The starting design is a nanobody (VHH) that lies against a PadR-family transcriptional regulator from Acidobacteriota, touching it with all three CDR loops and part of the framework.

Target sequence: MEPLSEAVLFILLSLAEQPRHGYSILKDVEEMSAGRVLLSTGTLYGALRRLLEDRWIERVKQQDTTRGKVAYRLTGSGLTRVQHEMERMKHITRLARVRVAAKEA

Starting nanobody: QVQLQESGGGLVQPGGSLRLSCIASGRTISNGSMGWFRQVPGKERTFVSGIYWSDGETYYVNSVKGRFTISRDRAKNTVYLQMNSLKPEDTAVYYCAAMDDDELKDYWGQGTQVTVSS

Predicted structure:
Amino acid sequence: MEPLSEAVLFILLSLAEQPRHGYSILKDVEEMSAGRVLLSTGTLYGALRRLLEDRWIERVKQQDTTRGKVAYRLTGSGLTRVQHEMERMKHITRLARVRVAAKEA
Amino acid sequence: QVQLQESGGGLVQPGGSLRLSCIASGRTISNGSMGWFRQVPGKERTFVSGIYWSDGETYYVNSVKGRFTISRDRAKNTVYLQMNSLKPEDTAVYYCAAMDDDELKDYWGQGTQVTVSS
């Protein structure tokens, strides 16, 4: 399975915390990344379309929304995909520590 | 197909105010929102403020909260950004955007320059 892009990873992390509308996702990703990841609406919508197709997220109607307002939430399979990505990053970090420590010696 | 036209930009002193307008025409977006983004030369467009069309819920980036107010007039298909207490850091090209949540597609205006300088 290919690594997630940075933008996709942050979108999934944002939705792991709670269901969110599109503007809320944009704001949360900017905050989580300390301004390093700034999503355009085109990037957000492209990612949302793909994540919906893969069934890693789903549309929901929230209690505080009217007809026509859309929120998204992470599915069980989406959570599994995030967890797989976390394990990949743990592995890379472990390798890096060994290789960097050997160089410093 | 949605067309957006911004107006209201200009040159203003620090502490001053401007009101931006954006008129939408063409297809009606029934499930979506409108908002404002801004761009400083050499950088990507960034979110400023947005408003959901159906219920009027608003969102702001933290740097403009309390200073900027977004509003809409559904009868005129127009969104407004009242910008108060302007700072030099607010200098940018401001773009109106419309977001269609059914199609997952965005539409953009051509931009209006806002310059905050002594």

Residues are numbered sequentially along each chain, without an antibody numbering scheme. The target's helical Tyr23 sits among side chains from all three CDRs and the framework. CDR2 reaches the target's Lys69 on a strand, while CDR3 runs along the helical target residues Thr41, Tyr45 and Arg49. All structures and all shifts in binding described here come from computation, and no experiment has checked them. Each mutant of the nanobody is compared with the parent sequence, meaning the best design up to that point.

The mutation p.Tyr52Ile, in CDR2, scores about level with the parent sequence. Tyr52 rests against the target's His21, Tyr23 and Lys69 and hydrogen-bonds to the backbone of Gly22. Isoleucine is hydrophobic but cannot make that bond, so the tyrosine may be dispensable, although the mutant's placement is too uncertain to show what compensates. Tyr52 stays.

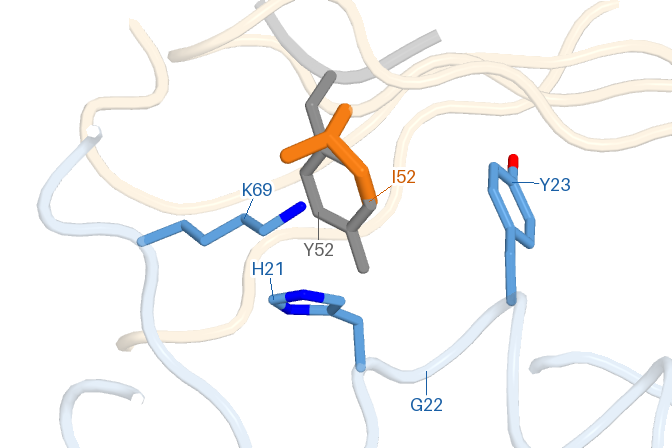
The p.Tyr52Ile site beside target His21, Gly22, Tyr23 and Lys69, with the old side chain gray, the new one orange and target residues blue. Throughout, dashed lines are the polar contacts of just the one model drawn; the text counts only contacts that most of the models share.

With p.Glu57Ala, also in CDR2, the modelled interaction gets weaker. Glu57 forms a salt bridge with the target's Lys69, and alanine has neither the charge nor the reach to replace it. The mutant has no reliable docked structure, but losing this ion pair is the likely cost. Glutamate is kept.

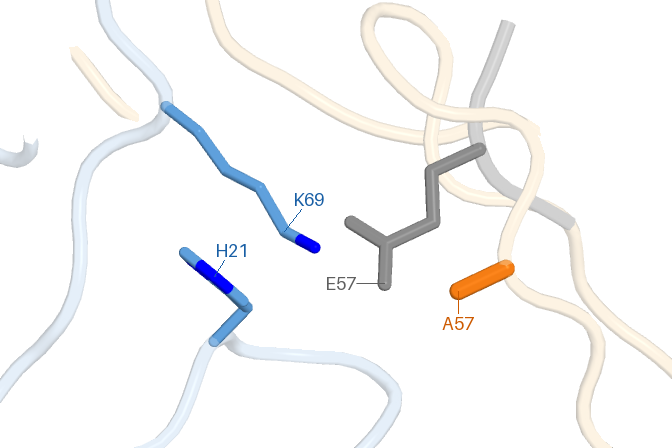
The p.Glu57Ala site with target His21 and Lys69.

In CDR3, p.Asp106Asn ranks worse than the parent sequence. Asp106 lies against the target's Thr41 and hydrogen-bonds to it and to the backbone of Gly42. Asparagine is nearly the same size, but it is neutral and trades an accepting oxygen for a donating nitrogen. This suggests that the carboxylate matters in the present loop, though the new contacts cannot be resolved.

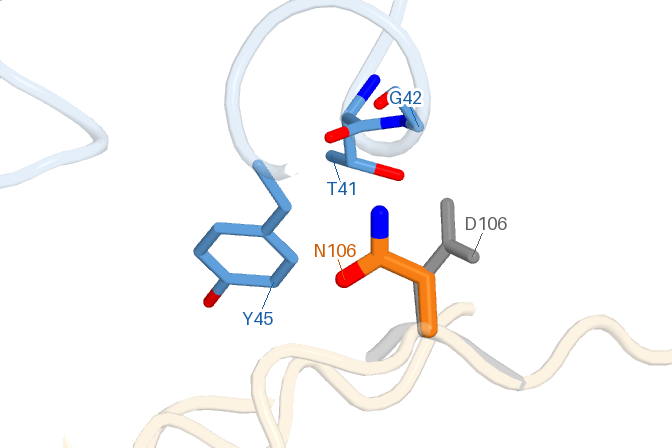
The p.Asp106Asn mutant laid onto the earlier design's pose, with target Thr41, Gly42 and Tyr45.

Next door, p.Lys105Val gives a predicted loss. Lys105 only grazes the target's Tyr45, and the mutant cannot be placed with confidence, so contacts do not explain the result. A β-branched valine might alter the shape of CDR3. The lysine remains.

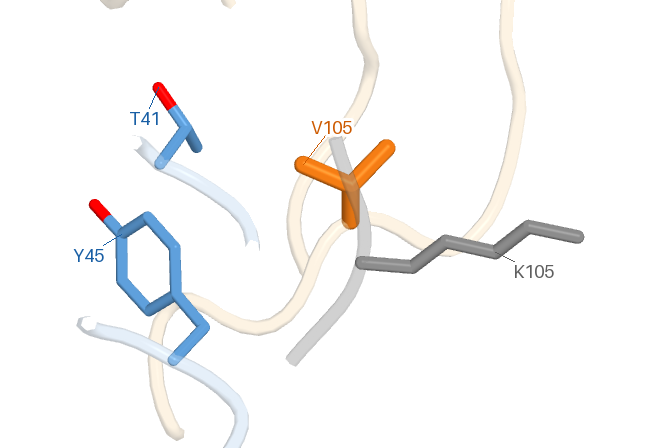
The p.Lys105Val site with target Thr41 and Tyr45.

The CDR3 mutant p.Asp106Phe scores below the parent sequence. A phenyl ring cannot take over the aspartate's hydrogen bonds to the target's Thr41 and Gly42, and it needs much more room. Its position is uncertain, but a bulky nonpolar group seems a poor match for this polar spot.

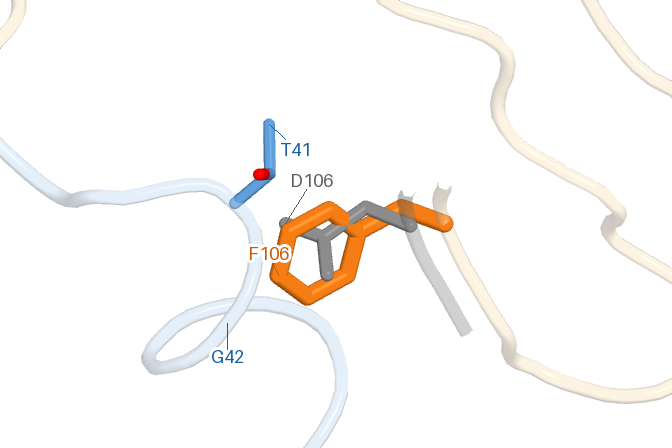
The p.Asp106Phe site with target Thr41 and Gly42.

Combining p.Ser33Val in CDR1, p.Tyr52Arg in CDR2 and p.Lys105Glu in CDR3 weakens the modelled interaction. Ser33 and Tyr52 both touch the target's Tyr23, while Lys105 is peripheral. The mutations add a branched side chain, put a positive charge where Tyr52 meets the target's Lys69, and reverse a CDR3 charge. No dependable pose emerges, and the loss cannot be assigned to any one of them.

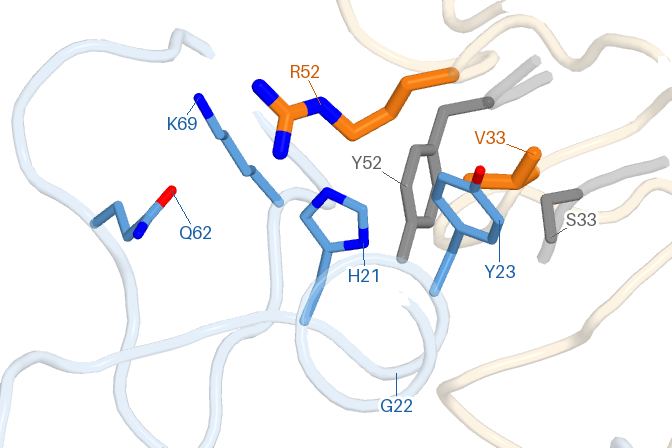
The p.Tyr52Arg and p.Ser33Val sites with target His21, Gly22, Tyr23, Gln62 and Lys69.

A related mutant carries p.Ser33Thr, p.Tyr52Arg and p.Asp100Asn, and it ranks worse. Threonine adds a methyl group beside the target's Tyr23, and asparagine neutralizes a CDR3 residue that only brushes the target's Tyr45. Repulsion between Arg52 and the target's Lys69 could affect both triple mutants, but neither docks convincingly and the arginine is never tested alone. The starting design is still the parent sequence.

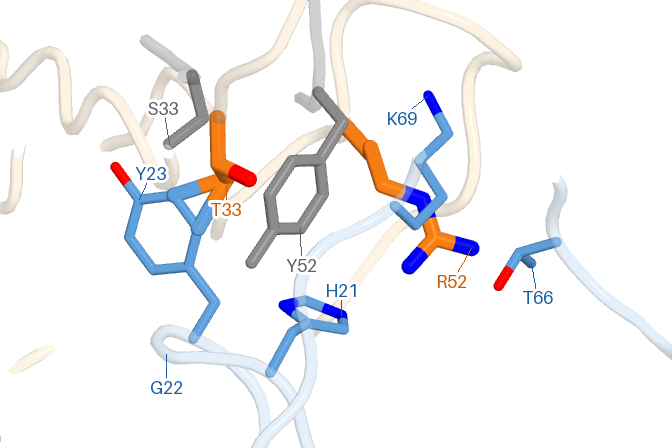
The p.Tyr52Arg and p.Ser33Thr sites with target His21, Gly22, Tyr23, Thr66 and Lys69.

The CDR1 mutation p.Ser33Pro brings a predicted gain. Like serine, proline touches the target's Tyr23, and elsewhere the framework's Asn62 gains a hydrogen bond to the target's Lys27. Proline offers a nonpolar ring that suits an aromatic neighbour and also restricts the backbone, and either property could help. This mutant becomes the parent sequence.

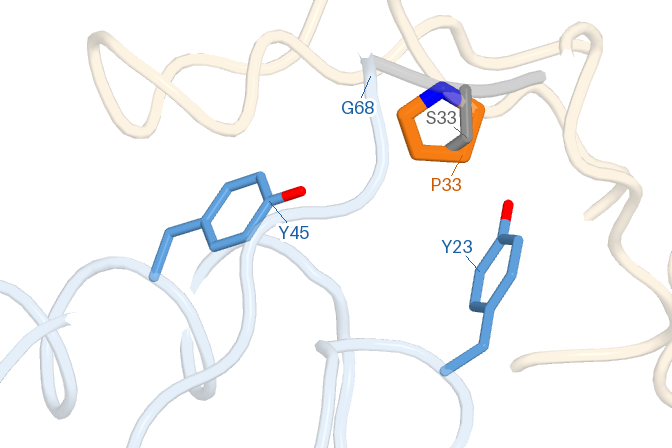
The p.Ser33Pro site with target Tyr23, Tyr45 and Gly68.

On that background, p.Asp106Ser scores below the parent sequence. The CDR3 aspartate hydrogen-bonds to the target's Thr41. Serine can make such bonds too, but it is shorter and uncharged, which may leave it a poorer partner in this setting. The model does not settle on an arrangement, and Asp106 stays.

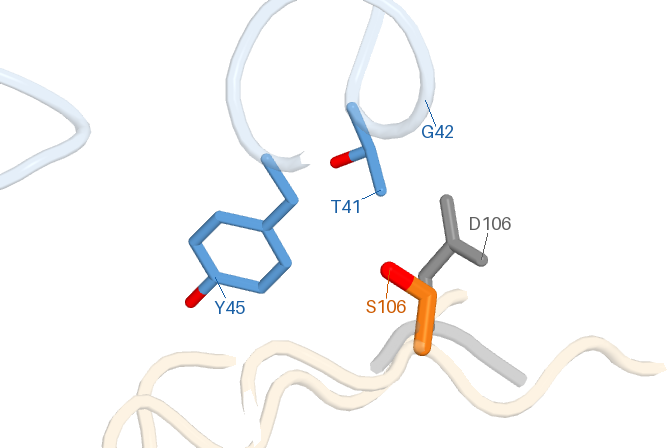
The p.Asp106Ser site with target Thr41, Gly42 and Tyr45.

With p.Tyr59Ile in CDR2, the modelled interaction gets stronger. Tyrosine lies against the target's Tyr23 and Ser24, and isoleucine keeps both while also reaching Lys27. In the framework, Phe37 now meets the target's Tyr23 and Leu26, Thr46 meets Leu38, and Lys65 no longer sits close to the like charge of Lys27. The nanobody's Met34 and Tyr52 lose their contacts with Tyr23. The smaller aliphatic side chain appears to let the nanobody settle more comfortably on this helix, and it is carried forward.

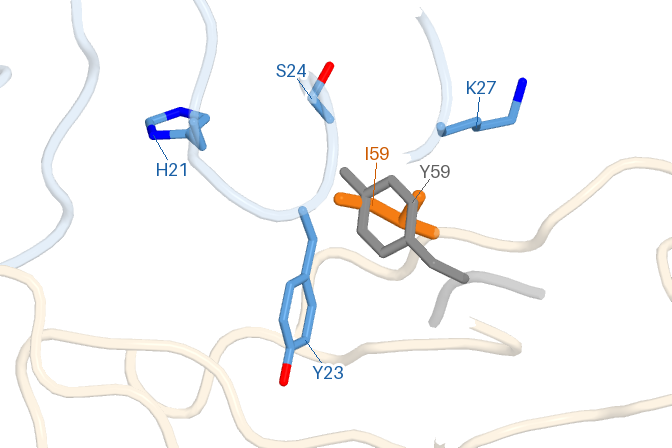
The p.Tyr59Ile site with target His21, Tyr23, Ser24 and Lys27.

Together, p.Pro33Ser, p.Ile59Lys and p.Leu104Gln produce a large predicted loss. All three replace nonpolar contacts with polar side chains. Pro33 leaves the target's Tyr23, a lysine arrives beside the target's Lys27, and CDR3 gives up the leucine resting on the target's Tyr45 and Arg49. Each could plausibly hurt, but their shares are unknown and the pose is unreliable. None is kept.

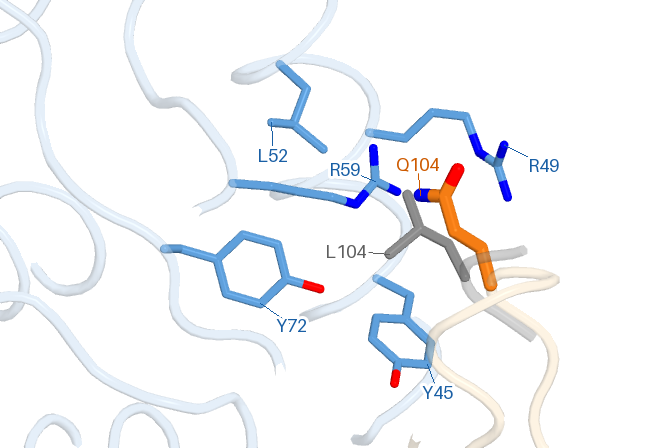
The mutant containing p.Leu104Gln laid onto the earlier design's pose, with target Tyr45, Arg49, Leu52, Arg59 and Tyr72.

At the edge of the interface in CDR2, p.Ser54Tyr ranks worse. Serine makes only glancing contact with the target's Thr66 and Lys69, and tyrosine merely skims Arg67. Meanwhile the nanobody's Asp101 loses a hydrogen bond to the target's Tyr72. The added bulk seems to gain little and may disturb the fit elsewhere, so Ser54 stays.

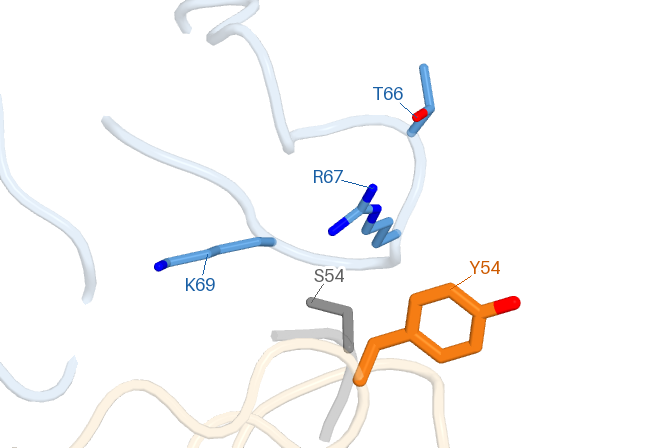
The p.Ser54Tyr site with target Thr66, Arg67 and Lys69.

The single mutant p.Leu104Val scores far below the parent sequence. In CDR3, Leu104 nestles against the target's Tyr45 and Arg49, and its backbone hydrogen-bonds to Arg49. Valine is also hydrophobic, but it is shorter and branches closer to the backbone. Although its placement is unresolved, the result suggests that this site needs leucine's reach and shape as well as its nonpolar character.

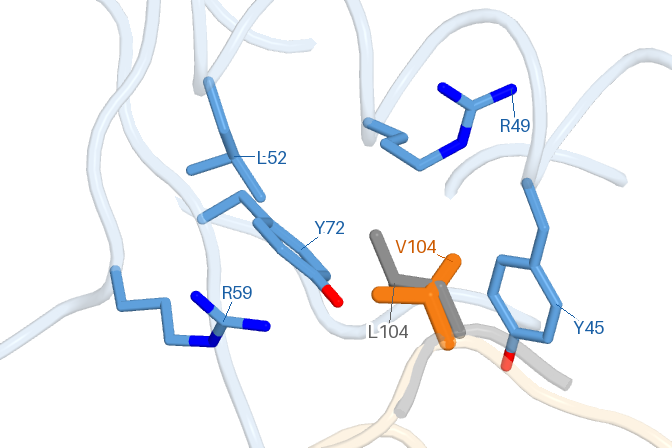
The p.Leu104Val site with target Tyr45, Arg49, Leu52, Arg59 and Tyr72.

Elsewhere in CDR3, p.Asp101Ala ranks better. Asp101 hydrogen-bonds to the target's Tyr45 and Tyr72, touches Val70, and bonds through its backbone to Arg59. Alanine gives up the side-chain bonds, but keeps the Val70 and Arg59 contacts and reaches Tyr72 through its backbone. The nanobody's Asn31 gains a backbone pairing with Val70, Leu104 extends to the target's Leu48, and Met99 exchanges the target's Thr41 for Gly22. A small neutral residue may allow a closer fit and avoid the cost of stripping water from a carboxylate. Ala101 enters the parent sequence.

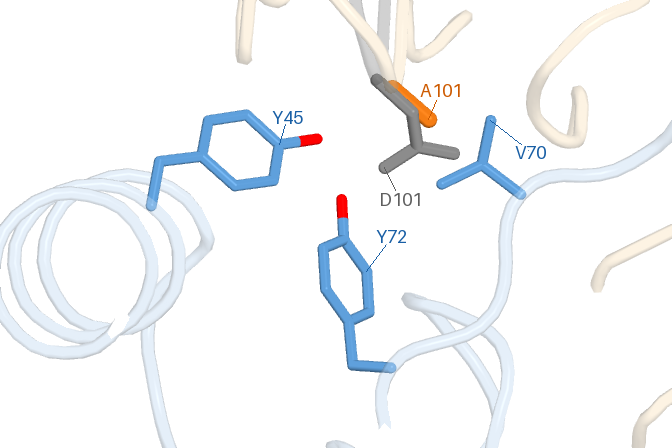
The p.Asp101Ala site with target Tyr45, Val70 and Tyr72.

When p.Asp106Ser is made in this new parent sequence, the modelled interaction gets much weaker. Asp106 here hydrogen-bonds to the target's Thr41 and leans on Tyr45, and the serine mutant has no trustworthy pose. With Asp101 already gone, CDR3 may be more sensitive to losing another acid. The aspartate is retained.

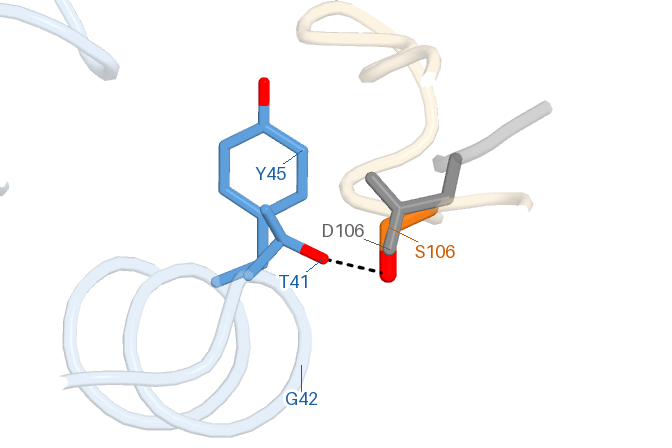
The p.Asp106Ser site in the Ala101 background, with target Thr41, Gly42 and Tyr45.

The CDR2 mutation p.Ser54Arg gives a large predicted loss. Serine is only just in contact with the target's Lys69, whereas arginine brings a positive charge close to the target's Arg67. The framework's Trp108 also loses touch with the target's Thr41. Taken with the tyrosine result, this suggests that bulk is unwelcome here and that charge repulsion adds to the penalty. The mutant is set aside.

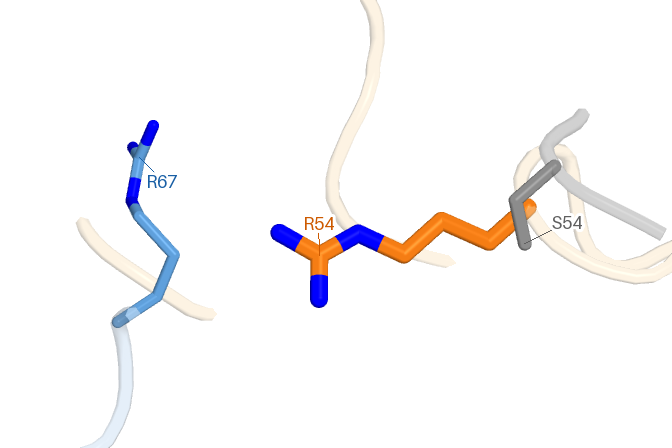
The p.Ser54Arg site with the old binder laid onto the new pose, beside target Arg67.

The CDR3 combination of p.Met99Glu, p.Ala101Ser and p.Asp106Ser scores above the parent sequence. Met99 lies against the target's Gly22, Tyr23 and Tyr45, while glutamate stays against Tyr23 and hydrogen-bonds to both tyrosines. Ser101 keeps the Val70 contact without alanine's backbone bonds, and Ser106 still hydrogen-bonds to Thr41. The backbones of the nanobody's Gly35, Tyr60 and Glu103 gain bonds to the target's Tyr23, Lys27 and Arg49, respectively. Its Asn31, Asp102 and Trp108 lose their links to Val70, Arg59 and Thr41.

Since p.Asp106Ser alone is a predicted loss in two backgrounds, its effect appears to depend on its neighbours. Glu99 may supply the acidic anchor that Asp106 provided, but no mutant isolates that contribution. All three mutations are kept.

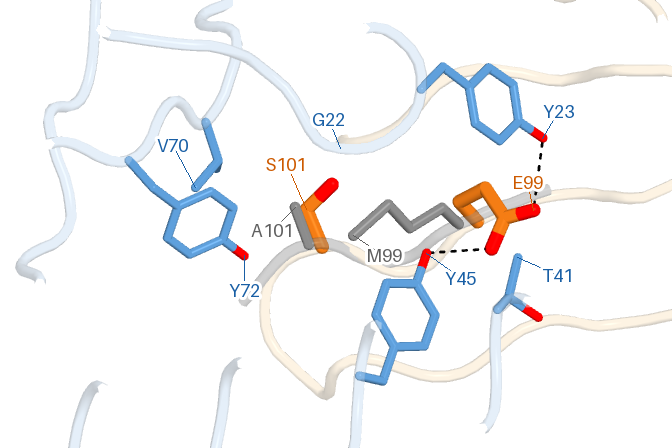
The p.Met99Glu and p.Ala101Ser sites with target Gly22, Tyr23, Thr41, Tyr45, Val70 and Tyr72.

This mutant is the best design overall. It ranks far better than the start and has a confidently predicted interface, with the net changes p.Ser33Pro, p.Tyr59Ile, p.Met99Glu, p.Asp101Ser and p.Asp106Ser.

Final nanobody: QVQLQESGGGLVQPGGSLRLSCIASGRTISNGPMGWFRQVPGKERTFVSGIYWSDGETIYVNSVKGRFTISRDRAKNTVYLQMNSLKPEDTAVYYCAAEDSDELKSYWGQGTQVTVSS

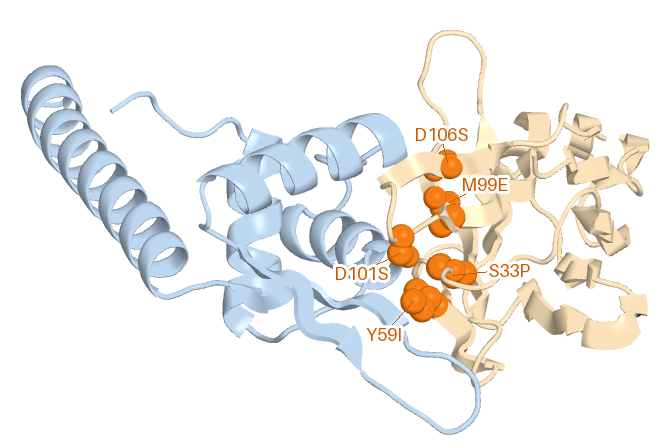
The whole final complex, with the target pale blue, the binder pale orange and side chains that differ from the start as orange spheres.

The predictions favor a binder that surrounds the target's Tyr23 and its helix with nonpolar side chains: proline at 33, isoleucine at 59, and the framework phenylalanines at 37 and 47. They favor a full-length leucine at binder position 104 against the target's Tyr45, Leu48 and Arg49, and a small neutral residue at 101 against Val70. Acidic residues suit the target's Lys69, which pairs with the binder's Asp55 and Glu57. The target's Thr41 calls for a hydrogen-bonding partner at 106, either aspartate or, in the company of Glu99 and Ser101, serine, with Glu99 bridging the target's two tyrosines.

The predictions argue against shortening Leu104, removing the charge of Glu57, or replacing Asp106 or Lys105 in isolation with the residues tried. Position 54 is best left small. Positive charge should be kept away from the target's Arg67 and, on less direct evidence, from its Lys69 and Lys27.